How can a small helical protein hold on to a surface where charged, polar and greasy side chains lie side by side? Burying the greasy ones is favorable, but any polar group covered along the way needs a partner to replace its water. That was the problem posed by a largely β-stranded site on mitochondrial translation initiation factor IF-3 from Laurasiatheria. All structures and binding effects described here came from prediction, with no laboratory measurement.

The target sequence, possibly a single domain: MVNSPSTKSHCFKLGPTVTKELTFSANIGQHDLDTKSKQIQQWIEKKYKVQITVKKGKNAEEPEKKVDEIFNQILQTMPGTATFSSRPQAVKGGKAVMCILRHLSKKEEIAHRETQGTQKGGPTNKESGNDRESDVLHQ

The starting minibinder, 66 residues with two helices: QFMSRRMRRRMLRILERMEDRVDRRENQVMIRMFNADPPSEEDKMRKMMLQRMLGILYMMIEMLEQ

This is the structural model for those sequences.
Amino acid sequence: MVNSPSTKSHCFKLGPTVTKELTFSANIGQHDLDTKSKQIQQWIEKKYKVQITVKKGKNAEEPEKKVDEIFNQILQTMPGTATFSSRPQAVKGGKAVMCILRHLSKKEEIAHRETQGTQKGGPTNKESGNDRESDVLHQ
Amino acid sequence: QFMSRRMRRRMLRILERMEDRVDRRENQVMIRMFNADPPSEEDKMRKMMLQRMLGILYMMIEMLEQ
């Protein structure tokens, strides 16, 4: 029996397995999408999985392309931080598209950092000192 | 510390593969439950079990990475 809010027992429970859910329409405005993206970023930083469901809407031309653009835009706000735990797939008989995002694993973070260093420094050895602005000034 | 560095790396690989497999299974169950409306009691129990397995796996991985 636990005094709920103060105990540290919660620390080793199912933290990384907690899934936050978010649902919105494919017709979402850019400002609202930016707001949702920031919320997703906060959850990913805490190592929650994030289930995102985008409702296609009735009259959208090429709704799947629009949904794919939304998911890509969200992920672009979190380069090197988040990836698909489950890739986008149709749900509810095709009326919506769902994906699940998660934080990169430690191994994946290392691999991403090495790829960034290669791209930033180029394939040749970096003789110029400009690499530091992409590596060192990272918060 | 009771484990060699090579054995620690091997154990980490095994645990990471298990974690990936369990995570994929949980995702499949979550999606099935979302589509079913209402979700079956079997799937509710399966999701709970998979979430507990993931928690244990994350904890073990974190311990070995220290």

Each mutant was built on the incumbent, the best design so far, and compared with it. Edits always refer to binder residues.

## Mutant 1

The edits were N27->L + L54->A. N27, on the first helix, had hydrogen-bonded to target K49 and S85, while L54, on the second, rested against target T17. The mutant was predicted to bind far worse, and could not be placed reliably. Leucine cannot make the amide's hydrogen bonds and alanine offers less surface, so either loss may have mattered.

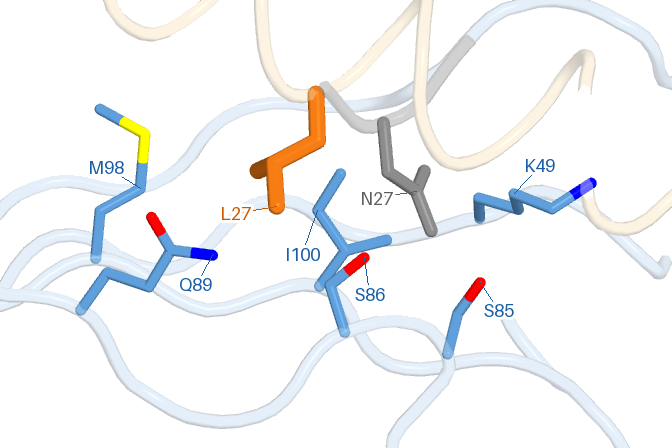
N27->L near target K49, S85 and I100, with the old side chain gray, the new one orange and target residues blue. These views use one predicted model apiece and draw its polar contacts as dashes; the discussion ignores those that don't recur across predictions.

## Mutant 2

Next came M30->I + R52->M. M30 had leaned on target T19, and R52 only grazed target L14. This pair was predicted to bind better and became the incumbent. In a shifted pose, I30 reached target T19, Q51 and I100, M52 met target P16, and binder E26 gained a hydrogen bond to target T19. Both edits added nonpolar contact, which plausibly helped, though neither was tested alone.

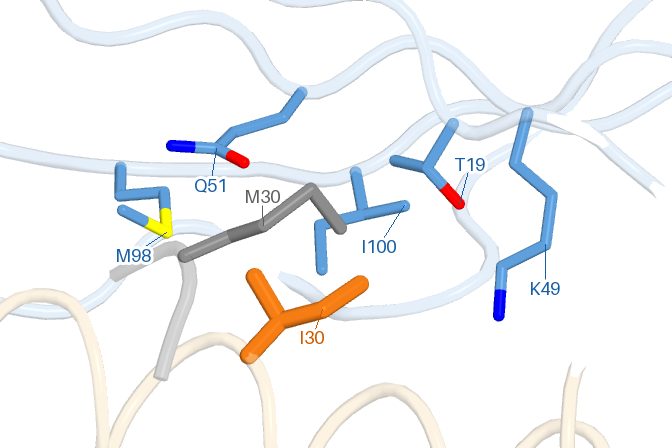
M30->I among target T19, Q51 and I100.

## Mutant 3

N27->M + L54->N + E65->I replaced the amide bonded to target K49 and S85, the leucine against target T17, and a glutamate beside target K106. Predicted binding was much worse, with no dependable placement. Losing the hydrogen bonds at 27 was again a possible cause, but position 54 had also changed both times.

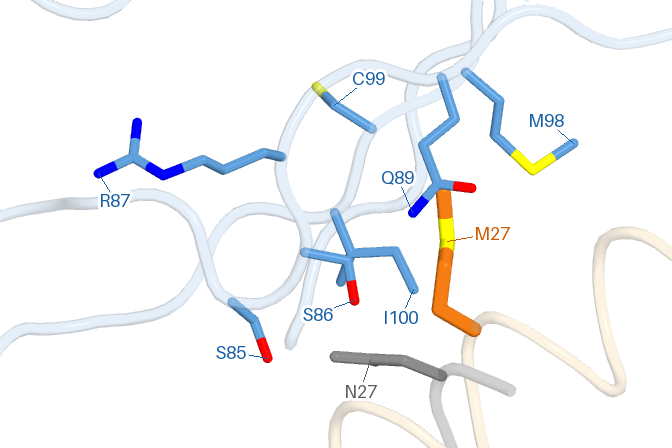
N27->M near target S85, S86 and I100.

## Mutant 4

I30->V + I31->L altered neighbors on the first helix. I30 had touched target T19, Q51 and I100, and I31 target Q89. Modest as the edits looked, the mutant was predicted to bind far worse, and its pose was uncertain. Valine is shorter and leucine branches differently, so shape may matter here as well as greasiness.

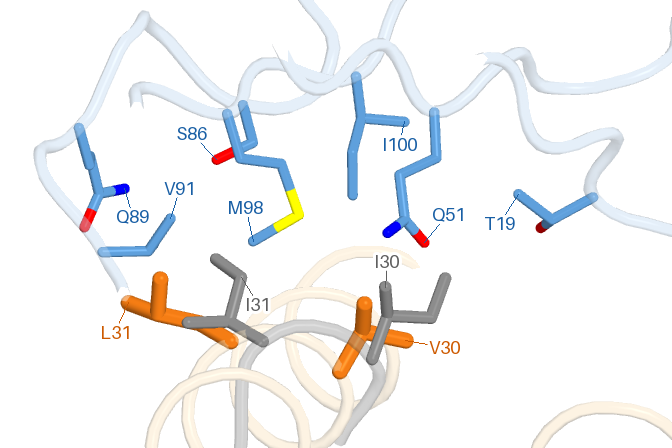
I30->V + I31->L near target T19, Q51, Q89 and I100.

## Mutant 5

K47->P + Q51->N changed the second helix, where K47 brushed target E21 and the backbone of binder Q51 hydrogen-bonded to target T17. The prediction was for much worse binding, without a trustworthy pose. Proline lacks the backbone hydrogen a helix uses and may have distorted this stretch, although the shorter amide could also have been responsible.

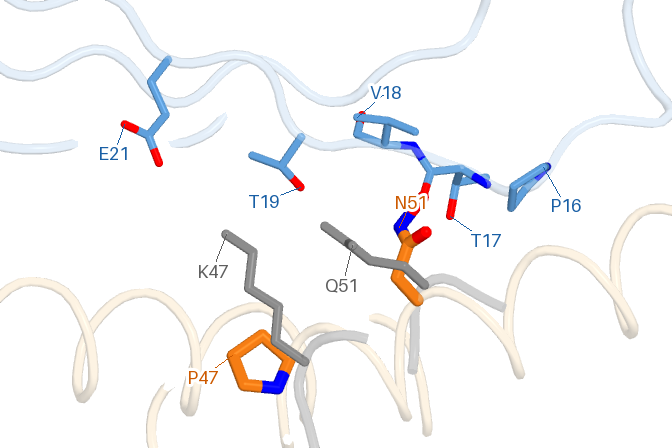
K47->P + Q51->N beside target T17, T19 and E21.

## Mutant 6

In N27->Y + Q66->N, the asparagine bonded to target K49 and S85 was replaced along with a terminal glutamine that had no steady contact. Binding was predicted to be far worse. Y27 found the backbone of target R87 and M98, but the original bonds vanished and the pose moved. N66 stayed clear of the target, so position 27 was the likelier cause: new hydrogen bonds apparently could not replace the old ones.

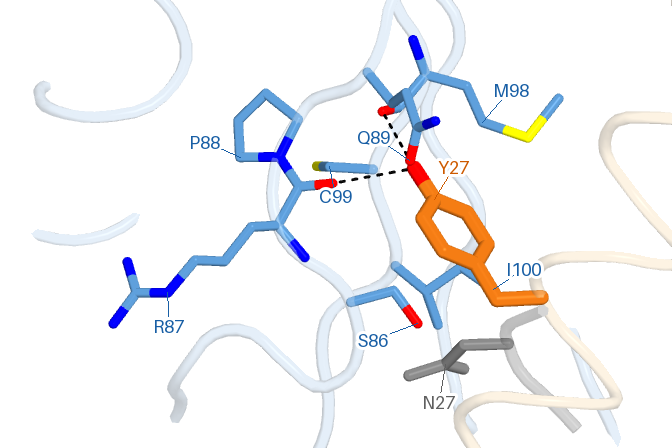
N27->Y among target S86, R87, Q89 and M98.

## Mutant 7

Before E26->Y + E65->I, E26 had a salt bridge with target K49 and a hydrogen bond to target T19, and E65 lay against target K106. The mutant was predicted to bind worse. Y26 kept the bond to T19 but merely leaned on K49, while I65 still touched K106. The pose shifted, and binder D23 lost some contact with K49, suggesting that a weaker hold on this lysine was costly.

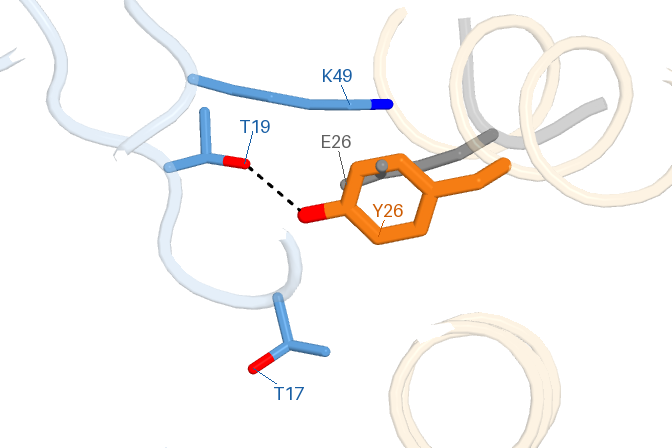
E26->Y beside target T19 and K49.

## Mutant 8

R5->L + E26->A exchanged an arginine with no lasting target contact and the glutamate engaging target T19 and K49. Much worse binding was predicted. Neither new residue held the target, and the pose slid. Alanine is short and offers K49 no polar partner, which probably explained much of the loss.

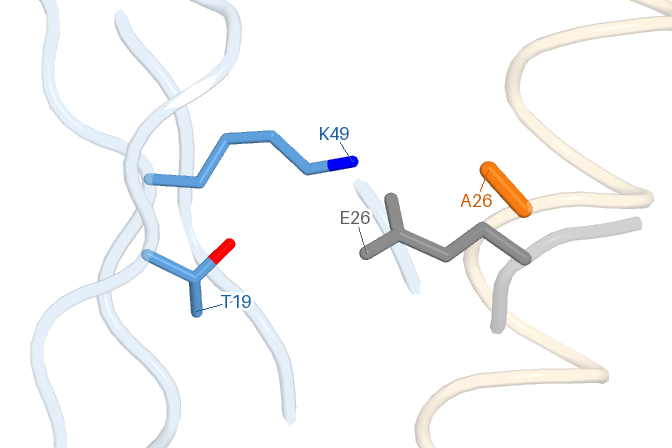
E26->A with target T19 and K49.

## Mutant 9

F34->D + Y58->E swapped aromatics for acids. F34 had nestled among target T53, V91, K92 and M98, and Y58 lay on target T17. This mutant was predicted to bind far worse. D34 formed a salt bridge with K92 but gave up T53 and V91, and E58 scarcely reached T17. An exposed ion pair was presumably poor compensation for the lost ring contacts.

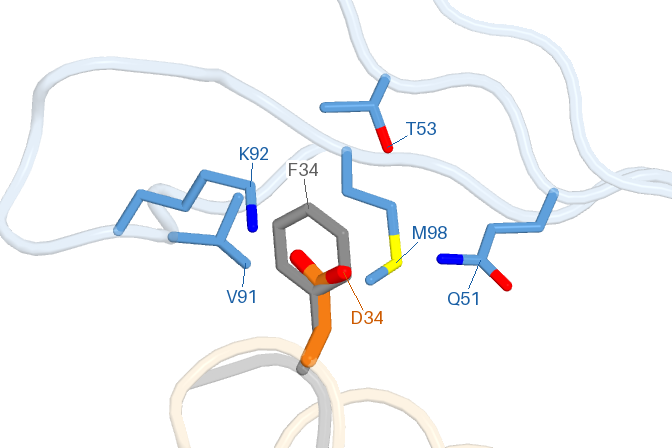
F34->D among target T53, V91, K92 and M98.

## Mutant 10

E26->H + F34->Y + E65->L revisited the glutamate bonded to target T19 and K49, the ring beside target V91 and M98, and the glutamate at target K106. The trio was predicted to bind better and took over as incumbent. H26 hydrogen-bonded to K49, Y34 preserved the ring's contacts, and L65 lay along K106. A salt bridge at 26 was evidently dispensable in this combination, perhaps because histidine still gave the lysine a polar partner. No single edit could be credited.

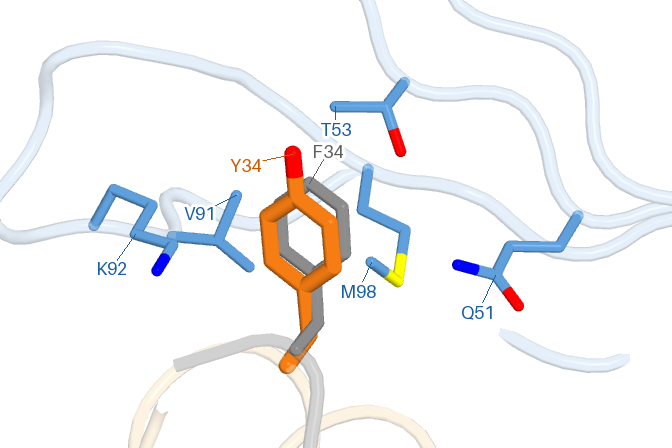
F34->Y among target T53, V91, K92 and M98.

## Mutant 11

The next pair was N35->H + L54->I. N35 had touched target V91 and hydrogen-bonded to the backbone of target K92, while L54 now only skimmed target P16 and K49. Predicted binding became far worse, and no convincing pose emerged. Histidine may have fitted the backbone bond poorly, or branched isoleucine may have unsettled the second helix.

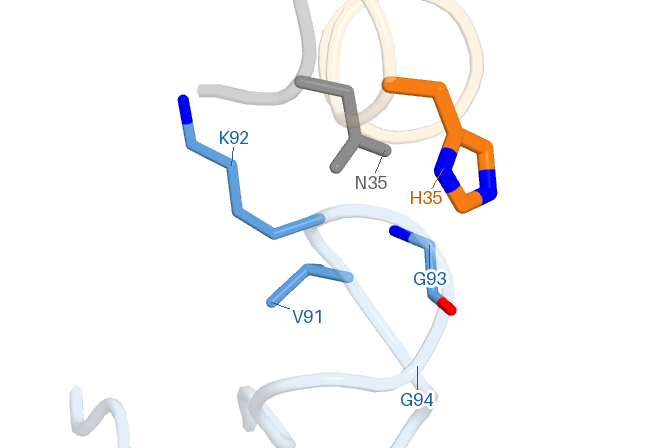
N35->H, overlaid on the earlier design's pose, near target V91 and K92.

## Mutant 12

E16->I + Q51->N + E62->R replaced glutamates touching target K107 and K106, respectively, and a glutamine that grazed target P16, T17 and T19. The result was predicted to bind much worse. N51 hydrogen-bonded to the backbone of T17, but I16 hardly met K107 and R62 lost steady contact. Removing acids and adding a positive charge near these lysines may have hurt, though Q51->N had now featured in both this loss and an earlier one.

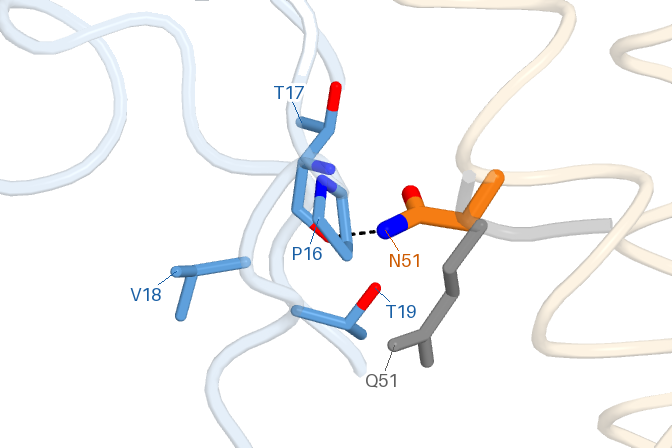
Q51->N beside target P16, T17 and T19.

## Mutant 13

H26->E + N27->E put acids in place of the histidine bonded to target K49 and the asparagine bonded to target K49 and S85. Far worse binding was predicted, and the binder could not be confidently positioned. Glutamate at 26 had been tolerated earlier, which pointed toward 27. There, glutamate is longer than asparagine and cannot donate a side-chain hydrogen bond.

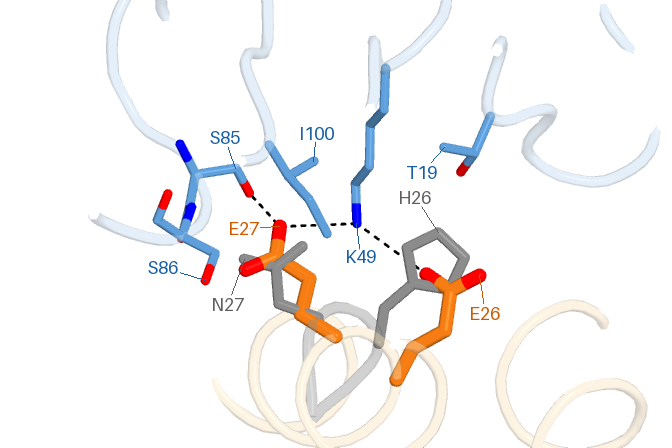
H26->E + N27->E near target K49 and S85.

## Mutant 14

D23->F + N27->L targeted a shared polar cluster: both old residues had bonded to target K49 and S85, D23 through a salt bridge to the lysine. The mutant was predicted to bind far worse and had no reliable pose. Hydrophobic replacements would probably leave those target groups covered but short of partners.

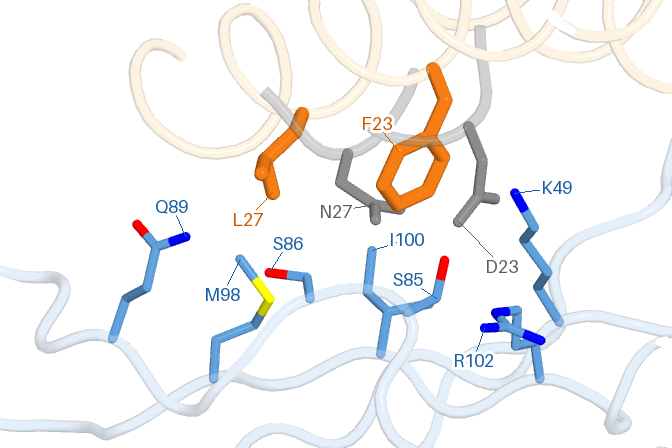
D23->F + N27->L near target K49, S85 and R102.

## Mutant 15

With N27->Y + I56->L, the amide bonded to target K49 and S85 changed alongside an isoleucine that just brushed target L14. Again the prediction was much worse binding, this time without a settled pose. Tyrosine had now fared badly with different companion edits, strengthening the inference that this position needed the compact amide.

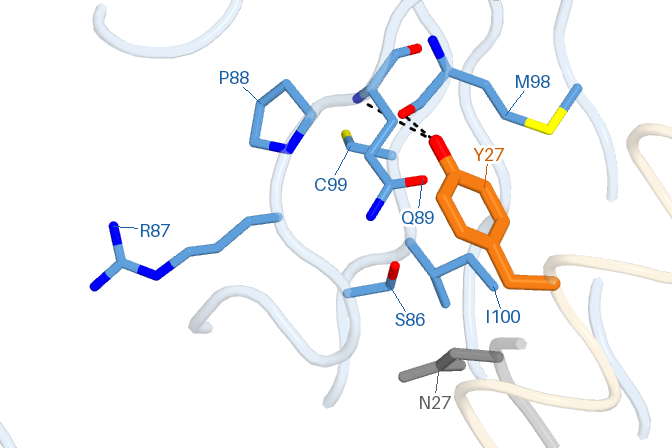
N27->Y near target S86, Q89 and M98.

## Mutant 16

E16->Y + L65->V changed the residues lying against target K107 and K106, respectively. This mutant was predicted to bind better and became the incumbent. Both contacts persisted, and binder I61 also reached K106. Lysine's hydrocarbon stem can accommodate nonpolar neighbors, but such similar contacts did not clearly explain the gain.

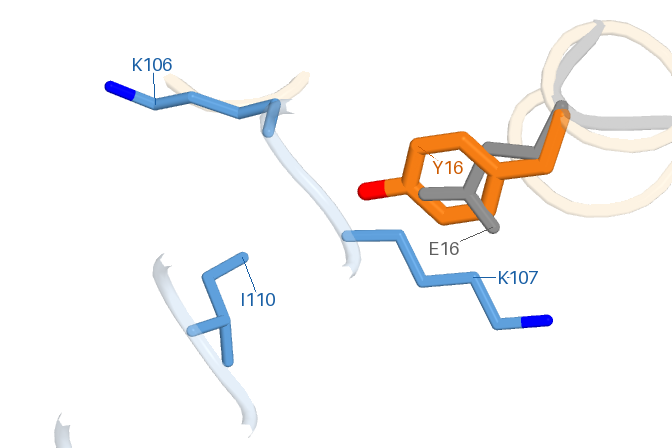
E16->Y, with the old binder overlaid on the new pose, near target K106, K107 and I110.

## What the target asks of a binder

Mutant 16 was the best design overall, predicted to bind far better than the start, with a confidently modelled interface. It carried E16->Y + E26->H + M30->I + F34->Y + R52->M + E65->V.

Its sequence: QFMSRRMRRRMLRILYRMEDRVDRRHNQVIIRMYNADPPSEEDKMRKMMLQMMLGILYMMIEMLVQ

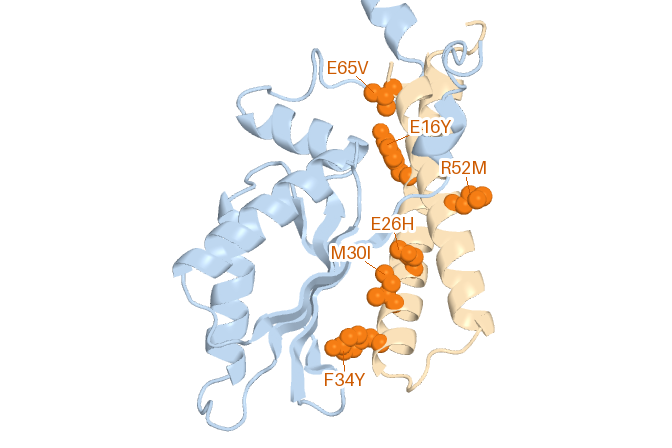
The final complex, with the target pale blue, the binder pale orange and side chains that differ from the start as orange spheres.

The predictions favored a polar center on the first helix: D23 paired with target K49 and R102, N27 bonded to target K49 and S85, and a partner for K49, such as histidine, at 26. Beside it they favored I30 and I31 against the target's strands, an aromatic ring at 34 over target V91 and M98, and N35 bonded to the backbone of target K92.

Elsewhere, the best model kept binder Q51 and L54 at target T17, with Y16 against target K107 and with I61, E62 and V65 around target K106.

Because edits came in groups, these preferences remained inferences. The predictions argued most consistently against replacing N27, and also cautioned against alanine at 26, acids in place of the rings at 34 and 58, proline within the second helix, and assuming that similar side chains are interchangeable.